This site on GrpE, from Candidatus Nomurabacteria, posed a problem of mixed chemistry. Its strands and loops were rich in carboxylates, which are costly to strip of water, with scattered nonpolar side chains between them. A nanobody had to bury the nonpolar groups while satisfying the polar ones.

Target: MDENWRKGVEYIYSQMNTVFEEYGVKAVGEVGESFDPVIHQPVEMVPTDKKEEDHKVSSVVQKGYKLGERVLRPARVNLYEYKDGDK

Starting nanobody: QVQLQESGGGLVQPGGSLRLSCAASGSTSSILLSGWYRQVPGKERELVATISRSGSTRFADSARGRFTISRGNAKNTVYLQMNNLKPEDTAVYYCWSWGRYAYNAVTWGQGTQVTVSS

Modelled complex:
Amino acid sequence: MDENWRKGVEYIYSQMNTVFEEYGVKAVGEVGESFDPVIHQPVEMVPTDKKEEDHKVSSVVQKGYKLGERVLRPARVNLYEYKDGDK
Amino acid sequence: QVQLQESGGGLVQPGGSLRLSCAASGSTSSILLSGWYRQVPGKERELVATISRSGSTRFADSARGRFTISRGNAKNTVYLQMNNLKPEDTAVYYCWSWGRYAYNAVTWGQGTQVTVSS
């Protein structure tokens, strides 16, 4: 695929996001936010030695979307699980 | 598949206590994360507490210091101990769980009503 094809796809994606914003569709899923089972679908638990990271989003596998209170698609996320350091 | 059944809801005076139970059945060995969620009338749903299979816990700010979450040793039951209850805690409480089972989706119970009346 050449550079023009990639730019065309990126333009279409950008236009879709503009339409989403105009209709009030908001992306969900951001690293560091606390887990919420309504908007997040976990994929994996990832160990952490930092207690403050426990049950927070470690990475976003796939963005989700919501319209007002309605979740159109949950974000697929990995979550931290605090592990005692002697393990 | 996992099925969840809540119990322990009811009417309680301000300052009182309740213990909610969530009994899990089915593929319960696959559960990695469980918790409680609540729907306060006229407000968005709110995560209350989570507990991992390893026993680590996390609480919403509104619940910290007043609620504890625990797991029964011999049973796949998760408990929410709610102390010093306030009228603001009036809600339908749902238990939920997630794990590596066929659909990889969060499973929800049917809900149990907690009413704190002054």

All structures and binding outcomes here were computed, and none was measured. Numbering runs sequentially along each chain, without an antibody scheme. Each step mutated the incumbent, the best binder so far, and was compared with it.

## Step 1: L33V+R58L

With L33V+R58L, predicted binding worsened sharply. In CDR1, L33 had rested against target F35 and H55, while R58 in CDR2 lay along target H55 and K56, despite the lysine's like charge. The variant could not be placed reliably, so neither mutation could be singled out. The starting design stayed.

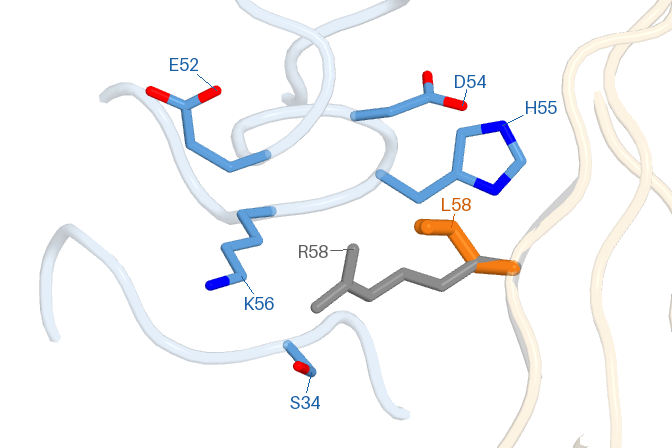
R58L near target H55 and K56, overlaid on the earlier design's pose, with the old side chain gray, the new orange and target residues blue. Here and below, any dashes link polar atoms that lie close in one sampled model; the text counts only contacts that most of the models share.

## Step 2: S56P+W98Y

The S56P+W98Y variant lost predicted affinity and was dropped. Proline, lacking a hydroxyl, replaced binder S56's hydrogen bonds to target D54 and H55 with simple contact. In CDR3, W98 had covered target P42, V43 and M45 and hydrogen-bonded to the P42 backbone, whereas the smaller tyrosine only lay against P42. Either loss could have mattered.

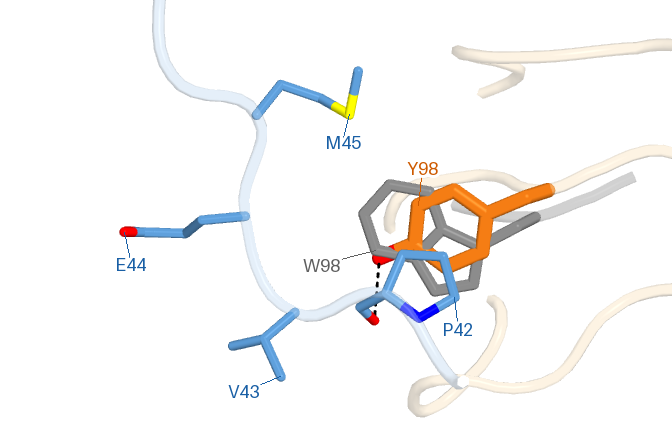
W98Y beside target P42, V43 and M45.

## Step 3: S54R

S54R likely left complex formation unaffected and was not retained. The CDR2 serine had hydrogen-bonded to target E81. Arginine leaned against that glutamate without forming a salt bridge, apparently an even trade.

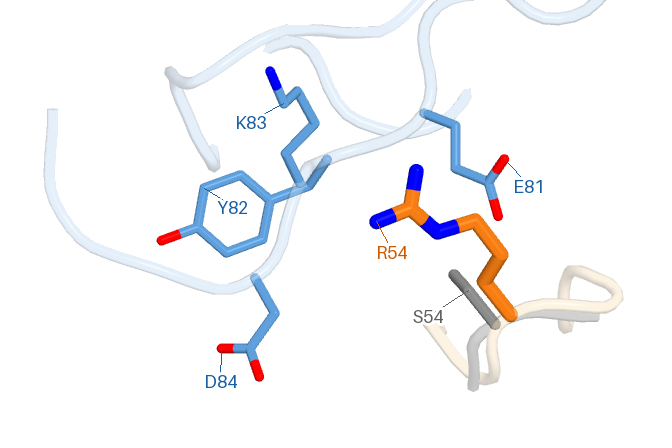
S54R beside target E81, Y82 and K83.

## Step 4: G55P+V106I

For G55P+V106I, the predicted consequence was a gain, making this the incumbent. In CDR3, isoleucine kept valine's contact with target P37 and also reached P42. Binder position 55 made no lasting contact as either residue, but neighboring S54 gained a backbone hydrogen bond to target E81. Proline may have stiffened CDR2 usefully, though the two contributions were not separated.

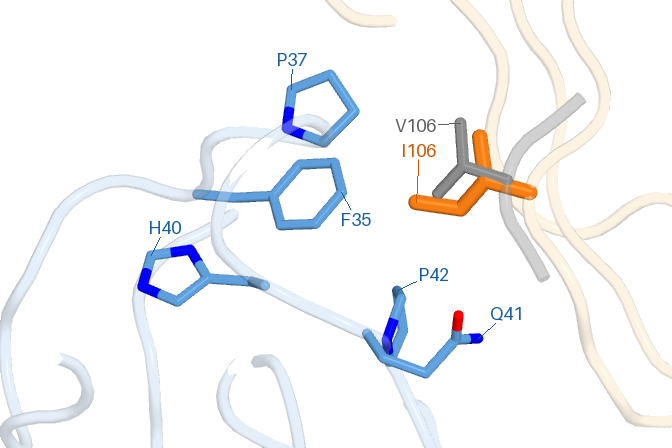
V106I beside target P37 and P42.

## Step 5: Y103P

Predicted binding held steady with Y103P. Neither residue at this CDR3 position engaged the target consistently, so there was little contact to lose. The incumbent stood.

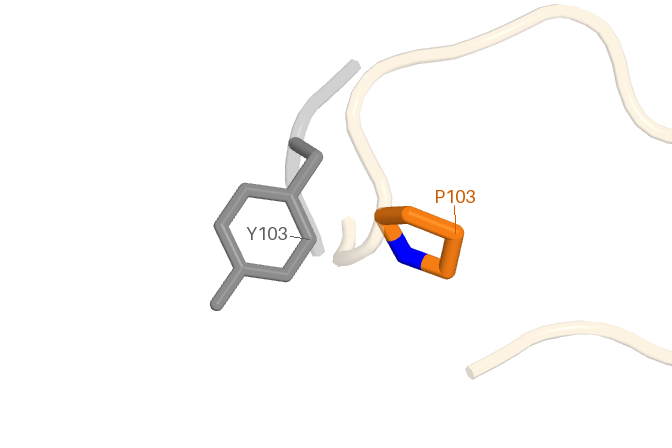
Y103P, with no target residue close enough to draw.

## Step 6: I106Q

The I106Q variant lost much of its predicted affinity and was rejected. Glutamine hydrogen-bonded to the target P37 backbone but gave up isoleucine's packing against P37 and P42, and binder L33 and T50 lost hold of target H55. A polar amide was probably a poor partner for the proline rings.

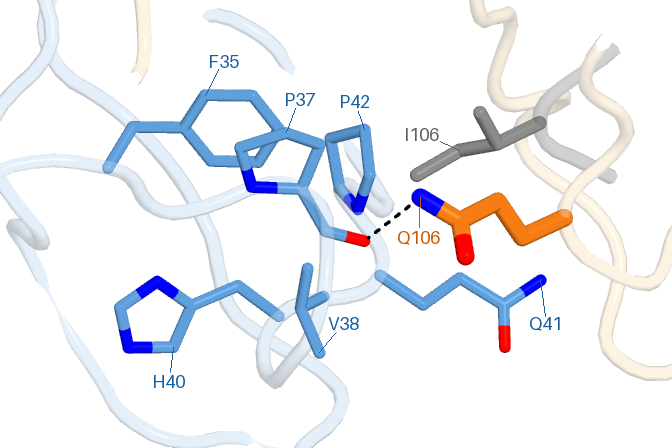
I106Q beside target P37 and P42.

## Step 7: I51T+R100Q

I51T+R100Q likely disfavored complex formation and was discarded. In CDR3, neutral glutamine exchanged R100's salt bridge with target E44 for a hydrogen bond to the target V43 backbone. CDR2 position 51 only grazed target H55 as either residue, but adjacent T50 lost its hydrogen bond to that histidine. The cost could have arisen in either loop.

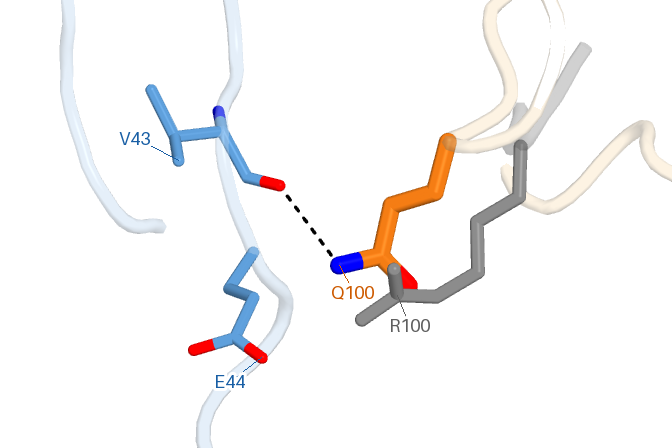
R100Q beside target V43 and E44.

## Step 8: S54N

S54N made no real difference to predicted binding and was set aside. Asparagine preserved serine's hydrogen bonds to target E81 and the Y82 backbone, though the bond from its own backbone disappeared. One small polar group evidently substituted for another.

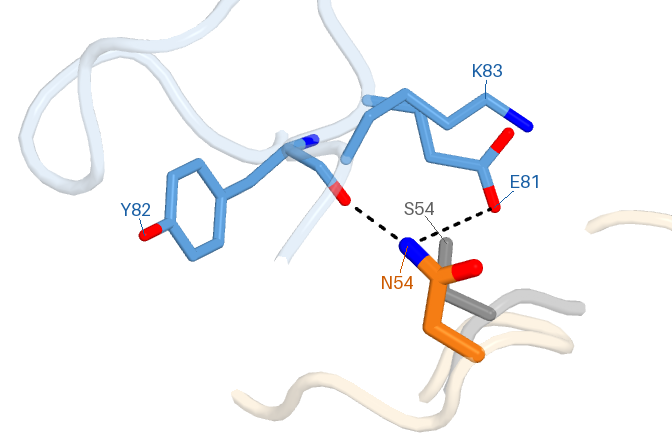
S54N beside target E81 and Y82.

## Step 9: S56K

With S56K, predicted binding deteriorated severely, and the incumbent remained. The serine had hydrogen-bonded to target D54 and H55, while the lysine variant yielded no trustworthy binding geometry. Nearby carboxylates might seem to invite a positive charge, but the position probably needed a short hydrogen-bonding group.

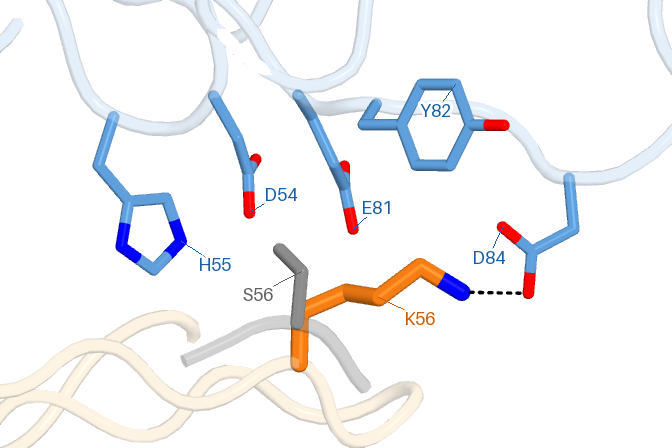
S56K near target D54, H55 and E81.

## Step 10: I106F

The I106F variant suffered a large loss of predicted affinity and was dropped. Phenylalanine still met target P37 and P42 and added F35, but binder N104 lost its backbone hydrogen bond to target Q41, and binder L33 left target H55. The ring was plausibly too bulky, gaining contact at its neighbors' expense.

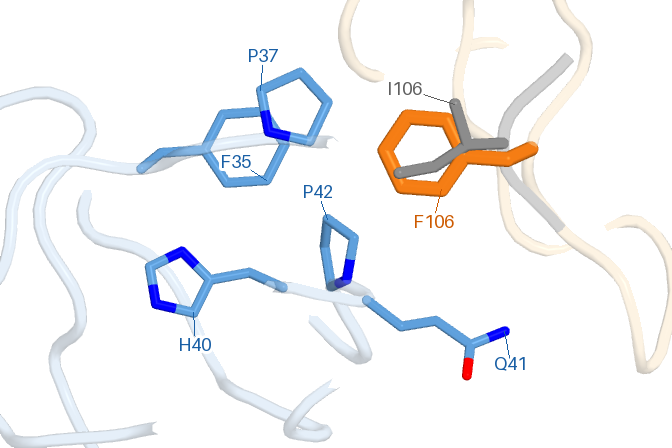
I106F beside target F35, P37 and P42.

## Step 11: S54R+Y103P

S54R+Y103P likely favored complex formation and became the incumbent. Where serine had hydrogen-bonded to target E81 and Y82, arginine formed a salt bridge with E81, bonded to the K83 backbone and lay along K83 and G85. Binder P55 and T57 gained backbone hydrogen bonds to target D86, while binder P103 stayed out of contact.

Each mutation had been neutral alone, but S54R had been tested before G55P+V106I. The proline now beside it may have positioned the arginine better, although cooperation with Y103P could not be excluded.

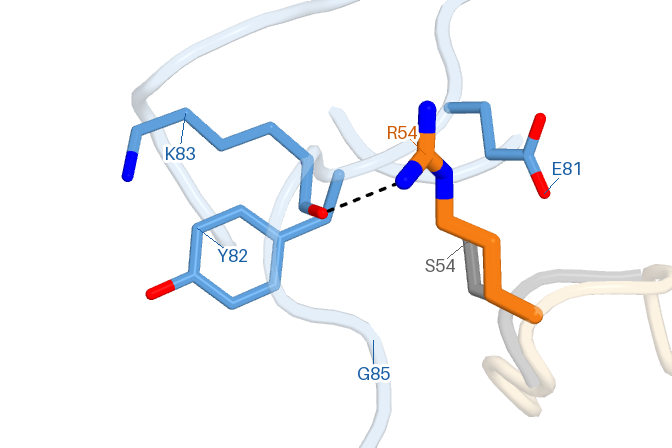
S54R beside target E81, K83 and G85.

## Step 12: T50S

The predicted effect of T50S was a gain, and it was carried forward. Serine kept threonine's hydrogen bond to target H55 while shedding a methyl group. Elsewhere in CDR2, the S56 backbone bonded to target H55, and R54 exchanged its salt bridge with target E81 for a backbone hydrogen bond. The smaller residue perhaps let the loop settle more closely.

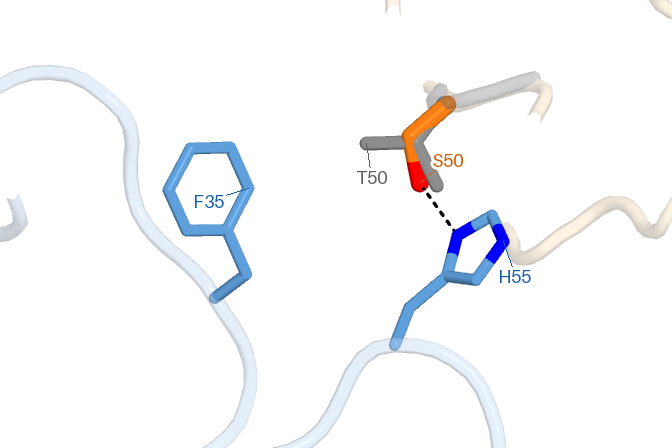
T50S beside target F35 and H55.

## Step 13: R100K+A105I

Predicted binding was essentially unchanged by R100K+A105I, which was not adopted. Lysine failed to maintain the salt bridge with target E44, and binder position 105 merely brushed target Q41 before and after. Unless isoleucine compensated, that bridge was dispensable, so its loss alone probably did not explain step 7.

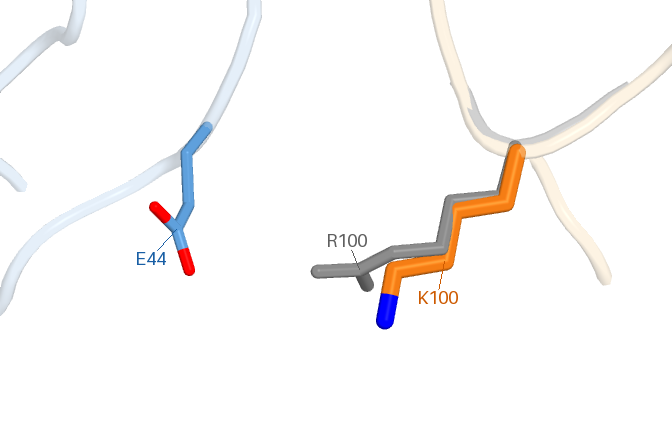
R100K near target E44.

## Step 14: R58K+I106V

The R58K+I106V variant kept its predicted affinity, leaving the incumbent in place. Lysine stayed against target H55 but lost arginine's hydrogen bond to the target D54 backbone and its packing with target K56. Valine held target P37 and released P42. Both conservative changes seemed tolerable, which cautioned against crediting step 4 to isoleucine alone.

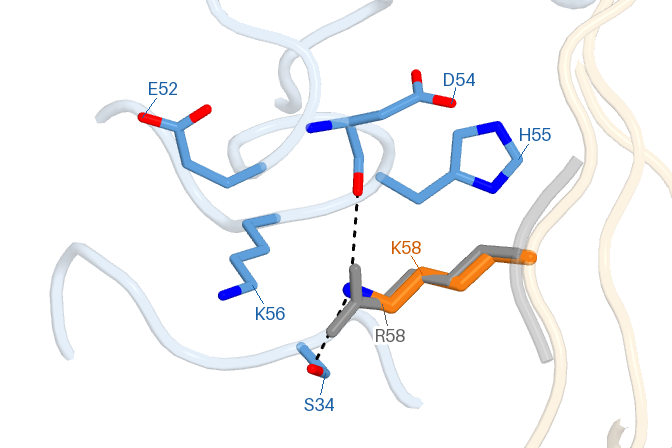
R58K beside target D54, H55 and K56.

## Step 15: L33V+R53Y

L33V+R53Y likely disfavored complex formation strongly and was rejected. The shorter valine only skimmed target F35, where leucine had packed. In CDR2, position 53 traded a marginal contact with target E81 for an equally faint one with M45. L33V had now featured in two large losses, implicating the shortened side chain, although it was never tested alone.

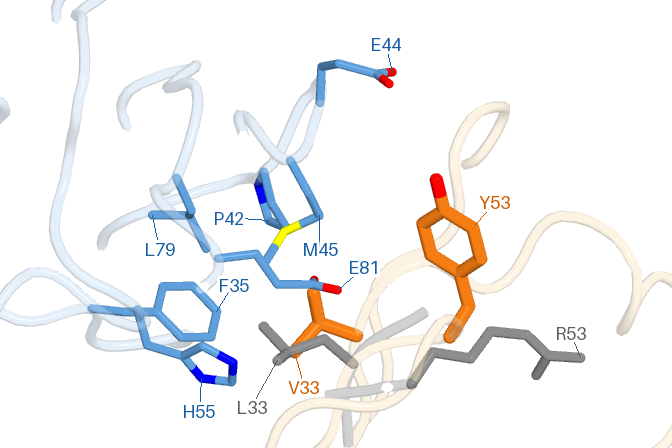
L33V+R53Y near target F35, M45 and E81.

## Step 16: R53Q+T57P

For R53Q+T57P, the predicted consequence was a loss, so neither was kept. Binder position 53 remained at the fringe of target E81. Binder T57 had hydrogen-bonded to target D86 through both backbone and side chain, and proline has neither an amide hydrogen nor a hydroxyl. Binder R54 and P55 also lost their hydrogen bonds to target K83 and D86, making T57P the likelier cause.

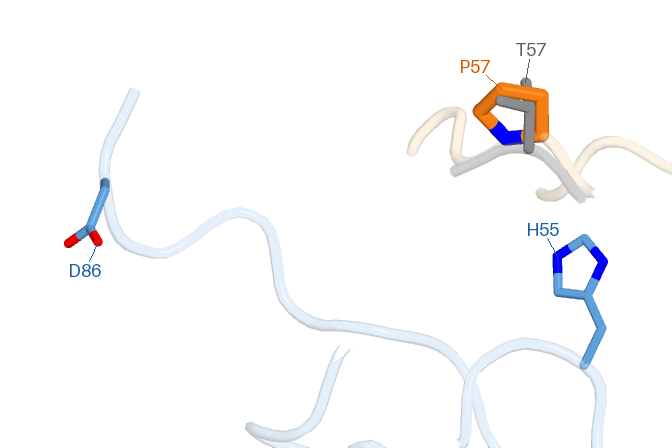
T57P near target H55 and D86.

## What the target wanted

The best design came from step 12 and carried T50S+S54R+G55P+Y103P+V106I. Its predicted binding was far better than that of the starting nanobody, with a confidently modelled interface.

Final nanobody: QVQLQESGGGLVQPGGSLRLSCAASGSTSSILLSGWYRQVPGKERELVASISRRPSTRFADSARGRFTISRGNAKNTVYLQMNNLKPEDTAVYYCWSWGRYAPNAITWGQGTQVTVSS

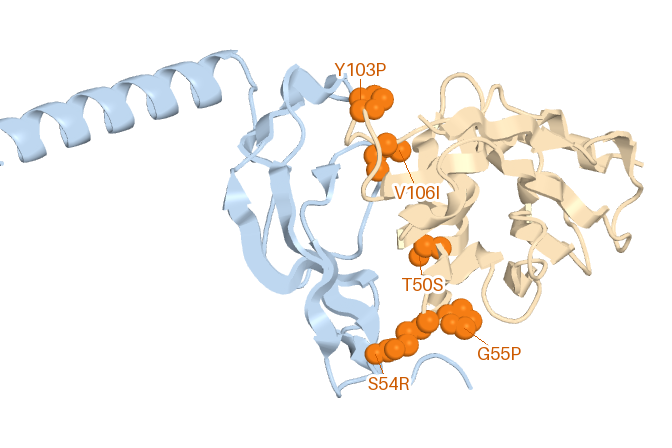
The final complex, with the target pale blue, the binder pale orange and side chains that differ from the start as orange spheres.

The predictions favored well-fitted nonpolar side chains over target F35, P37 and P42. That meant leucine at binder position 33, tryptophan at 98, and isoleucine or valine at 106. Binder Y37, L47, W96 and W108 completed the cover around target P37, but were never varied.

On the polar side, they favored a CDR2 able to hydrogen-bond closely: serines at binder positions 50 and 56 for target H55, arginine at 54 beside proline at 55 for target E81 and K83, and threonine at 57 for target D86. Arginine or lysine appeared acceptable at binder positions 58 and 100.

The clearest things to avoid were glutamine or phenylalanine at binder position 106 and lysine at 56. Valine at 33, tyrosine at 98 and proline at 56 or 57 were suspect, though seen only in paired mutations. Despite the site's acidity, the predictions seemed to favor fit and hydrogen bonding over added positive charge.